# Shaping a minibinder against a flavodoxin-like domain

The binder covers a surface of loops and neighbouring helices on a flavodoxin-like domain-containing protein from Actinomycetota. The patch mixes positively charged arginine and lysine with hydrophobic side chains.

Target sequence: MRVLIVVESLFGNTHVIAQVVADRLREDGVEVELVDAASATPHLDDADLVLAGAPTHNLGLPTGTSRASAVHRGAHPVSSGLREWIGTLGASSTPVVTFATKVQGRFSGSASKAAVTMLRRRGLSARQGTDFVVAGTTGPLTDGETDRARRWAGTLQG

Starting binder, 87 residues: MEIIEKKLSGKIIEKFIEYLRSFPEESARDLAKQLEKLDGYVSLEYDSEDKYLFIKNLDPDSDYELFIDLDELTEEEINEIIKILMQ

Modelled complex:
Amino acid sequence: MRVLIVVESLFGNTHVIAQVVADRLREDGVEVELVDAASATPHLDDADLVLAGAPTHNLGLPTGTSRASAVHRGAHPVSSGLREWIGTLGASSTPVVTFATKVQGRFSGSASKAAVTMLRRRGLSARQGTDFVVAGTTGPLTDGETDRARRWAGTLQG
Amino acid sequence: MEIIEKKLSGKIIEKFIEYLRSFPEESARDLAKQLEKLDGYVSLEYDSEDKYLFIKNLDPDSDYELFIDLDELTEEEINEIIKILMQ
Repeated sequence: MRVLIVVESLFGNTHVIAQVVADRLREDGVEVELVDAASATPHLDDADLVLAGAPTHNLGLPTGTSRASAVHRGAHPVSSGLREWIGTLGASSTPVVTFATKVQGRFSGSASKAAVTMLRRRGLSARQGTDFVVAGTTGPLTDGETDRARRWAGTLQG
Repeated sequence: MEIIEKKLSGKIIEKFIEYLRSFPEESARDLAKQLEKLDGYVSLEYDSEDKYLFIKNLDPDSDYELFIDLDELTEEEINEIIKILMQ
């Protein structure tokens, strides 16, 4: 089984989740490629499963404007991310499962749910996986979320 | 899922913001700030199964869109939001 993980992360929290998931899958004998969304190619066919992850900005996927705002708060500069990568995708039967980091609460939004919507509109097979809680916009991940990410990764070989 | 095109007037937006003030969460105030930027003709997409609202500005020069996750809301709270937006 080959898994491709495409992740956008501005303050590192979503990357931590992606790395934990990759490590657990590799421990289980899965071949895993983890790439930044800004560098990812539009080709999904070499993978049996794609995991697509992003932080939640303005209740959905990051935009150029929200990334610029994050840079003012200390994030590493990036020009594109998961939204833009999804826009490059062509036809594929490879299933995509989304995940995100988000703050807890009503109206907090979900980049993973927004990503599923975009993927399905492009004709891709997508479902929402799970979201992981950060204490605030810059983090940190709340206690237990990396353990939850490991457990979630263990469910993906089904 | 329902998709409807309409103008969201300043009065509709202000009423939605006022309703959001009744919620204790900071995310409700964050959503209110995003709504202040919304103006004009929009596509409103409501999906009752996946529990979200998606609002996209129909001006081709705008990239404004707003995704509202409804998962943690009660049916009554969702119905009130829809009622406000459909005025």

All structures and binding effects here come from computation rather than experiment. Each candidate is made from and compared with the parent sequence, the best design so far, which stays in place unless a substitution is carried forward.

## Candidate 1

Q: What does E25S do in the binder's loop before helix 2?

A: It is predicted to be deleterious. E25 packs against target G105 and R106 and forms a salt bridge with the arginine, which serine only grazes. Binder S27 also loses its hydrogen bond to the R106 backbone. Removing the negative charge probably loosens this region.

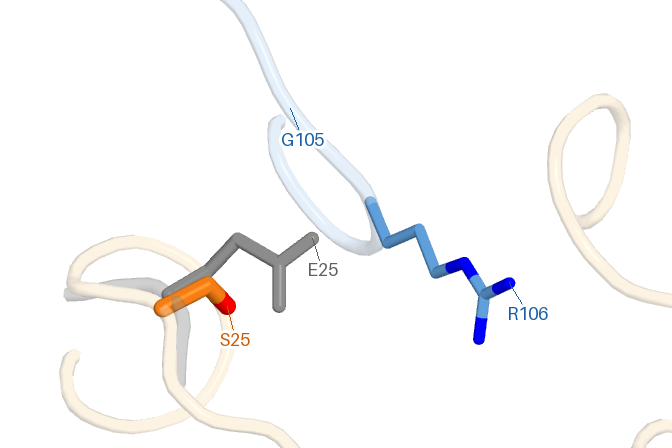
Binder E25S beside target G105 and R106, with the old side chain gray, the new one orange and target residues blue. Each close-up shows one of several predicted models, with close polar atoms joined by dashes; the discussion ignores those that don't recur across predictions.

## Candidate 2

Q: How does S27I+Q34W+E65Q fare?

A: The combination is predicted to be strongly deleterious. In binder helix 2, I27 trades a hydrogen bond to the target's R106 backbone for packing on L59 and F107, while W34 hardly reaches target N58. In strand 4, neutral Q65 gives up the salt bridge to target R83. Any of these could contribute.

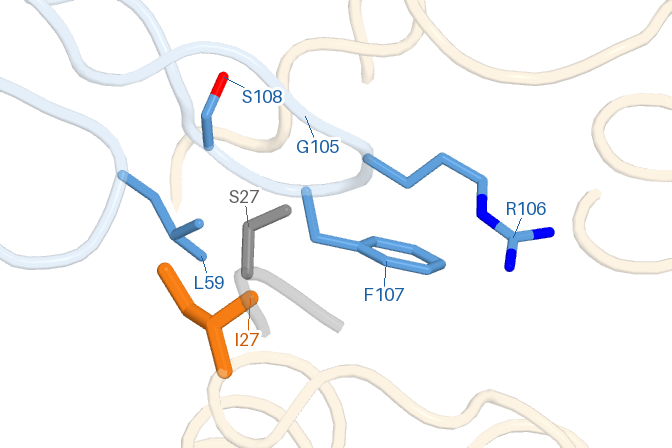
Binder S27I with target L59 and G105 through S108.

## Candidate 3

Q: What follows from Q34L+F67D+D69E?

A: The predicted effect is deleterious. Binder L34 adds contact with target L59, and E69 preserves salt bridges to target K102 and K113. However, D67 loses the phenylalanine's packing against target K113 and A114. That loss is a plausible cause, though it is not tested alone.

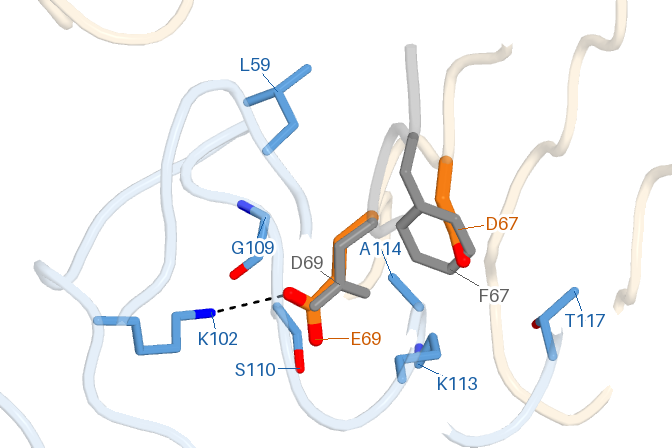
Binder D69E and F67D near target L59, K102, K113 and A114.

## Candidate 4

Q: What happens with F67Y in binder strand 4?

A: This substitution is predicted to be deleterious. Tyrosine merely brushes target L59, A114 and T117, losing the packing on K113 and A114, and binder D50 loses its salt bridge to target R120. The added hydroxyl may suit this largely nonpolar contact poorly.

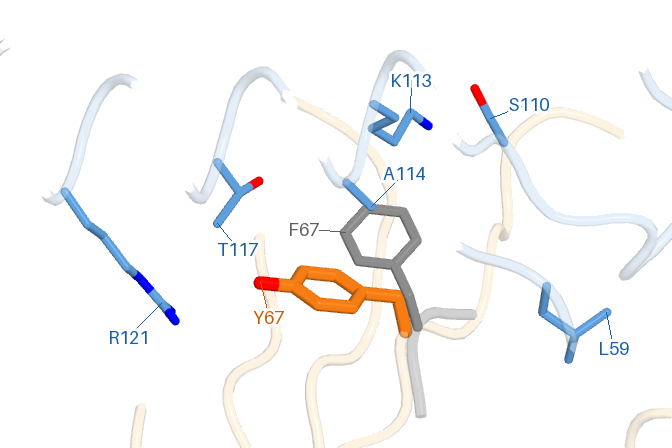
Binder F67Y near target L59, K113, A114 and T117.

## Candidate 5

Q: And E65F, on the same strand?

A: It is predicted to be deleterious. The ring lies against target R83, where glutamate forms a salt bridge. Although binder F54 gains contact with target T117, packing apparently cannot replace the charge pair.

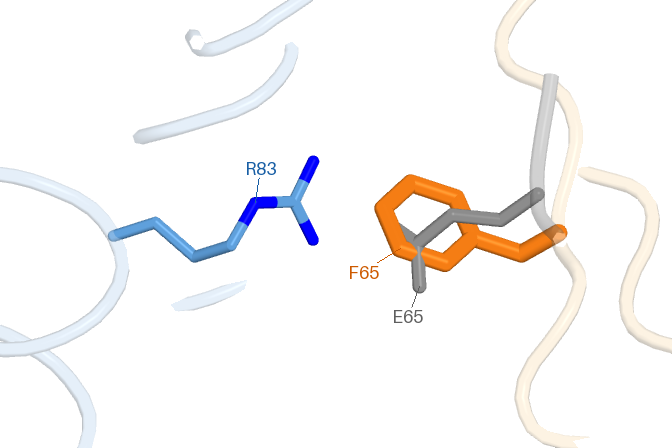
Binder E65F beside target R83.

## Candidate 6

Q: What is the effect of E25D?

A: It is predicted to be beneficial and is carried forward. Aspartate keeps the salt bridge to target R106 with a shorter side chain. Binder S27 gains packing on target G105 and a hydrogen bond to the F107 backbone, although some contacts elsewhere disappear. The shorter acid may let the target loop settle closer.

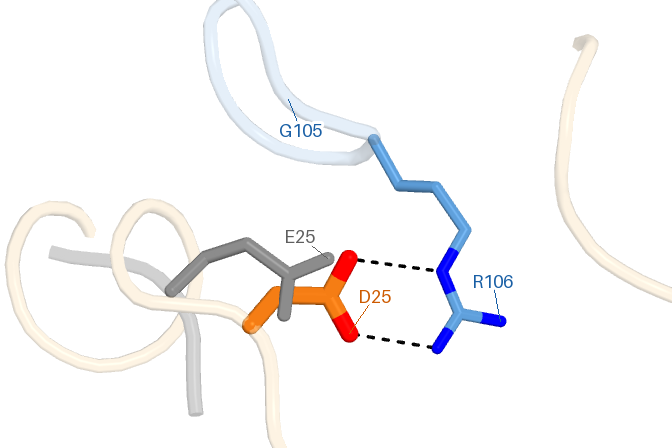
Binder E25D with target G105 and R106.

## Candidate 7

Q: How does S27E+I68L+E72W compare with the parent sequence?

A: A strongly deleterious effect is predicted. Binder E27 loses serine's hydrogen bonds to the target backbone at R106 and F107. L68 makes no lasting contact, and W72 rests on target R106 as glutamate does. The missing hydrogen bonds are suspects, but this candidate cannot separate the substitutions.

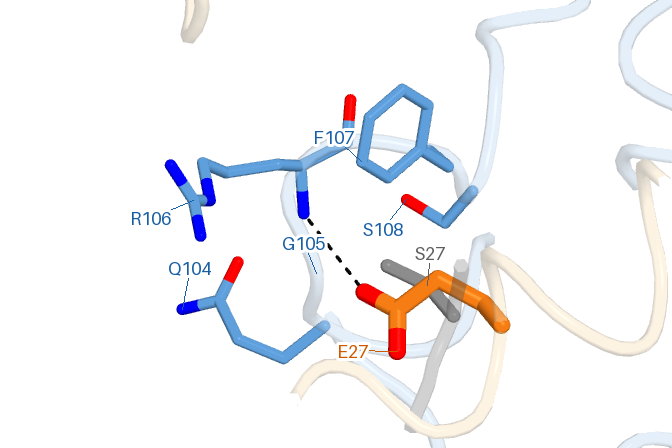
Binder S27E beside target Q104 through S108.

## Candidate 8

Q: What does D69Q do in binder strand 4?

A: It is predicted to be strongly deleterious. Glutamine still touches target K113 but cannot form aspartate's salt bridge, and binder K51 loses its backbone hydrogen bond to that lysine. Negative charge here probably helps hold K113 in place.

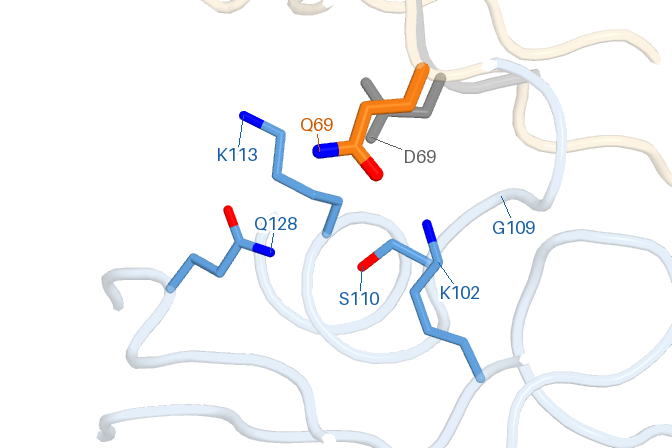
Binder D69Q near target G109, S110 and K113.

## Candidate 9

Q: How does D50Y fare in the binder loop before strand 3?

A: The prediction is deleterious. Tyrosine retains the backbone hydrogen bond to target K113 and adds packing and a hydrogen bond with R120. These gains do not explain the result, although binder D63 does lose a hydrogen bond to the target's G64 backbone.

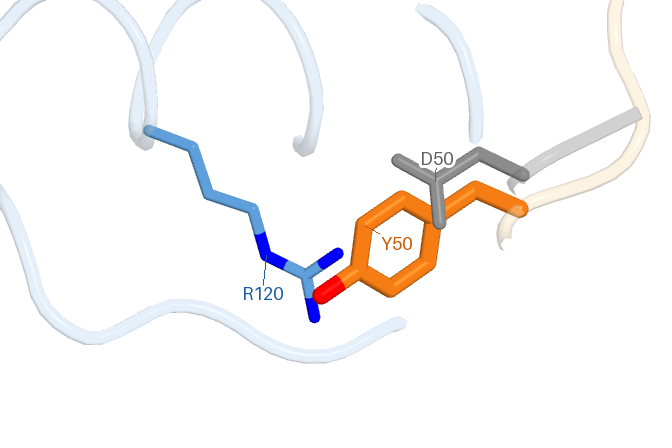
Binder D50Y beside target R120.

## Candidate 10

Q: What comes of P24Y+F67H+D69F?

A: Together they are predicted to be strongly deleterious. Binder Y24 finds no stable partner, H67 loses the packing on target K113 and A114, and F69 touches those residues but lacks the salt bridge. Losing the acid fits the D69Q result, though the other substitutions may contribute.

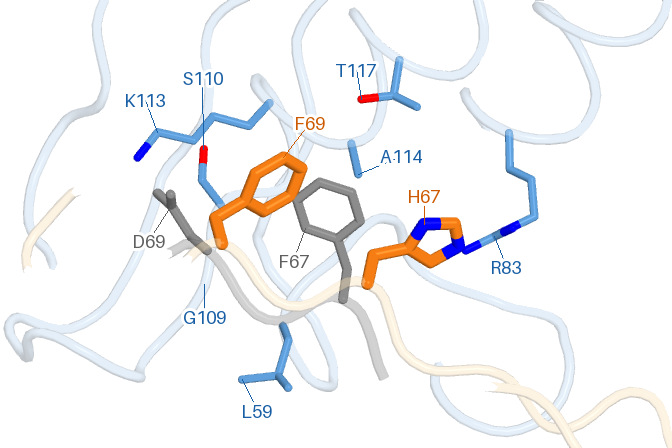
Binder F67H and D69F near target L59, R83, K113 and A114.

## Candidate 11

Q: What does S27E do alone?

A: It is predicted to be strongly deleterious. Glutamate keeps contact with target F107 but loses G105 and the backbone hydrogen bonds to R106 and F107. Serine's small hydroxyl side chain seems matched to this loop, and its replacement could account for candidate 7.

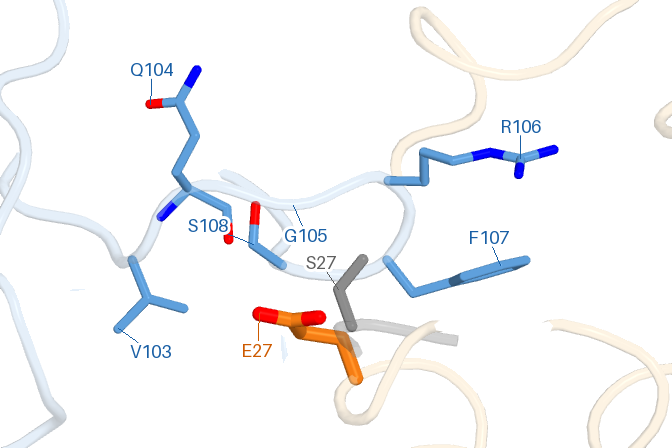
Binder S27E with target V103 through S108.

## Candidate 12

Q: What about F67W?

A: Tryptophan is predicted to be deleterious. It spreads over target G60, A114, T117 and M118 but leaves K113. Broader contact does not help, perhaps because phenylalanine's size and shape fit better.

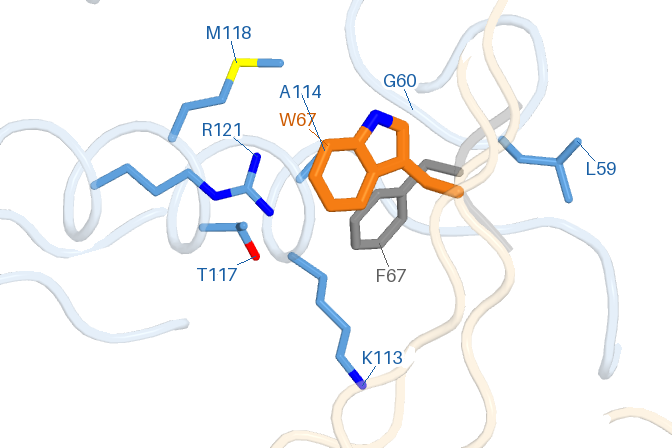
Binder F67W among target G60, K113, A114, T117 and M118.

## Candidate 13

Q: What does I68L do by itself in binder strand 4?

A: A beneficial effect is predicted, so it joins the parent sequence. Isoleucine only skims target L59, whereas leucine packs against it, and binder D69 gains contact with target S110. Branching farther from the backbone may improve the hydrophobic fit, a benefit not apparent in candidate 7.

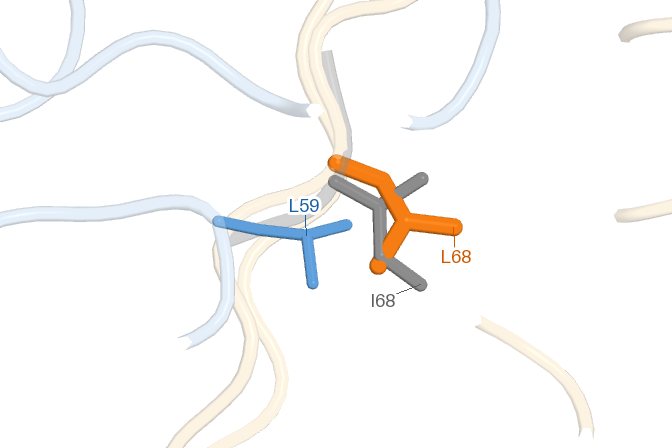
Binder I68L beside target L59.

## Candidate 14

Q: How does L20Y+A28G+D71S fare?

A: It is predicted to be strongly deleterious, and no reliable bound arrangement emerges. In the parent sequence, helical L20 and A28 press against target F107, while loop residue D71 pairs with target K113. Disturbing both sites may be responsible, and glycine could also destabilize helix 2.

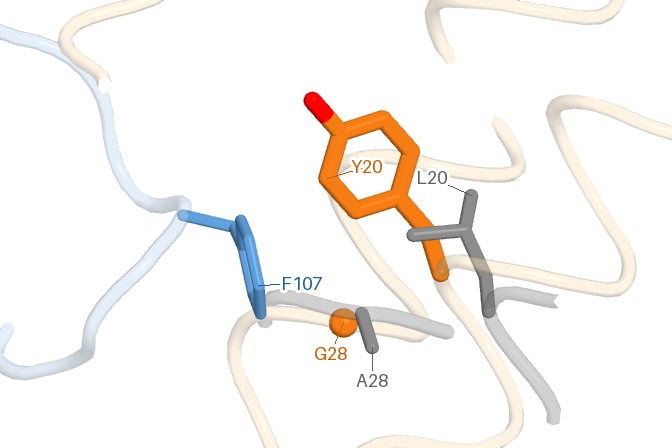
Binder L20Y and A28G with target F107.

## Candidate 15

Q: What is the effect of E72S in the binder loop after strand 4?

A: It is predicted to be neutral and is not kept. Serine maintains the packing on target R106 and adds hydrogen bonds involving the backbone. E72 forms no salt bridge there, which may explain why its charge is dispensable.

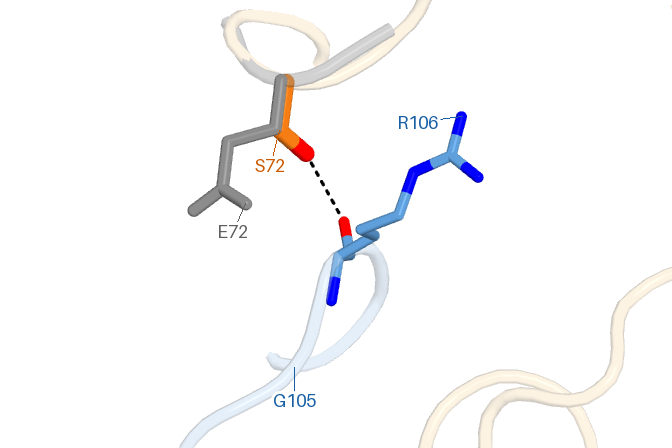
Binder E72S beside target G105 and R106.

## Candidate 16

Q: What follows from I12T+F23L+Q34M?

A: The set is predicted to be beneficial and is carried forward. Binder position 12, in helix 1, stays out of steady contact. Loop residue L23 keeps target F107 but releases R106, while M34 packs on target L59, which glutamine scarcely reaches. Better hydrophobic fit is plausible, but no single substitution can be credited.

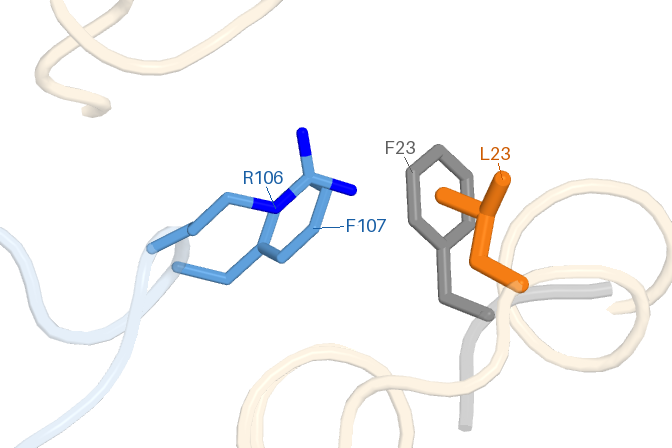
Binder F23L with target R106 and F107.

## Candidate 17

Q: What does E77K do in binder helix 3?

A: The charge reversal is predicted to be strongly deleterious. The salt bridge to target R106 disappears, and lysine makes no lasting contact. Binder S27 also loses its hydrogen bond to the target's F107 backbone. Like charges probably repel and unsettle the loop.

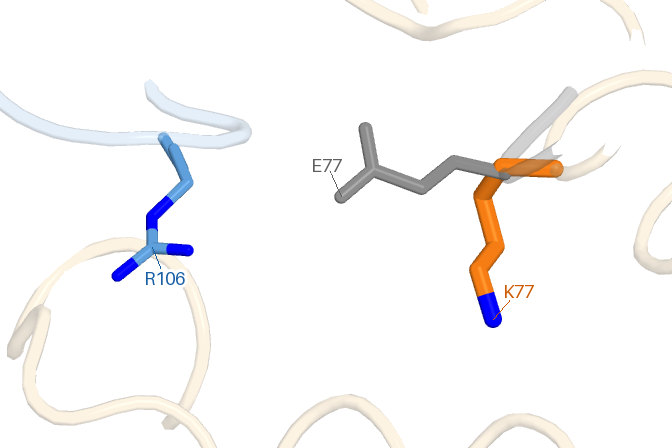
Binder E77K near target R106.

## Candidate 18

Q: How does L73F fare in the binder loop before helix 3?

A: It is predicted to be deleterious. Phenylalanine keeps leucine's contact with target F107 and adds R106, while binder L31 regains target L59. The contacts offer no clear explanation.

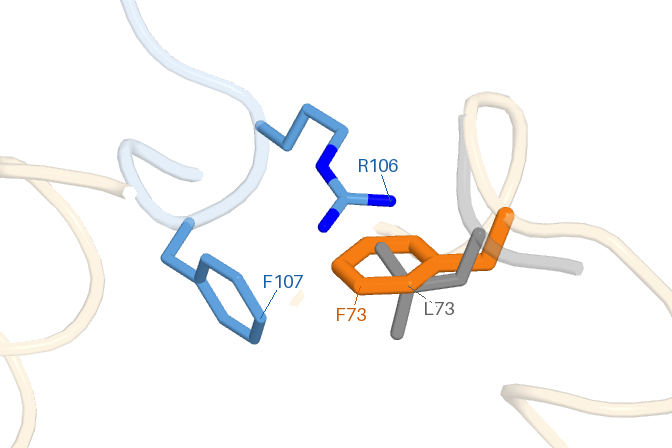
Binder L73F beside target R106 and F107.

## The resulting design

The overall best is candidate 16, carrying I12T+F23L+E25D+Q34M+I68L. It is predicted to be far better than the starting binder, with a confidently modelled interface.

Final sequence: MEIIEKKLSGKTIEKFIEYLRSLPDESARDLAKMLEKLDGYVSLEYDSEDKYLFIKNLDPDSDYELFLDLDELTEEEINEIIKILMQ

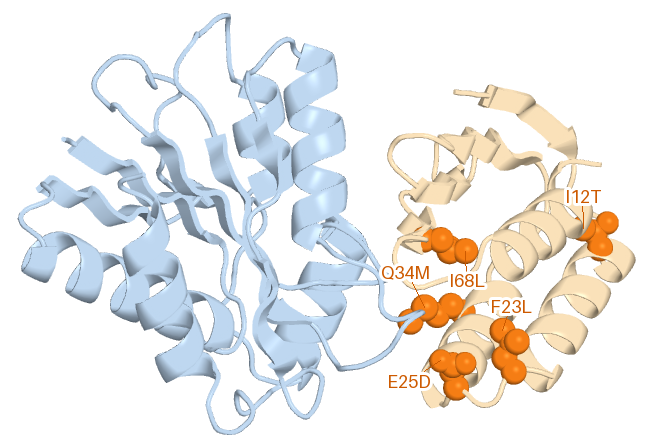
The final complex, with the target pale blue, the binder pale orange and side chains that differ from the start shown as orange spheres.

## What this target wants

The predictions favor surrounding target F107 with nonpolar side chains, here binder L20, L23, A28, L31 and L73. Target L59 takes hydrophobic packing from binder M34, L66 and L68. Against target K113 and A114, binder F67 is preferred over tyrosine or tryptophan.

They also favor acids facing the target's positive charges: binder D25 and E77 at R106, D69 and D71 at K113, and E65 at R83. Binder position 27 suits a small hydrogen-bonding side chain, serine, that can reach the target loop's backbone, while position 72 tolerates losing its charge.

The changes to avoid, according to these predictions, are removing or reversing the paired charges, enlarging S27, and adding aromatic bulk at binder positions 50, 65, 67 or 73 just to touch more of the target.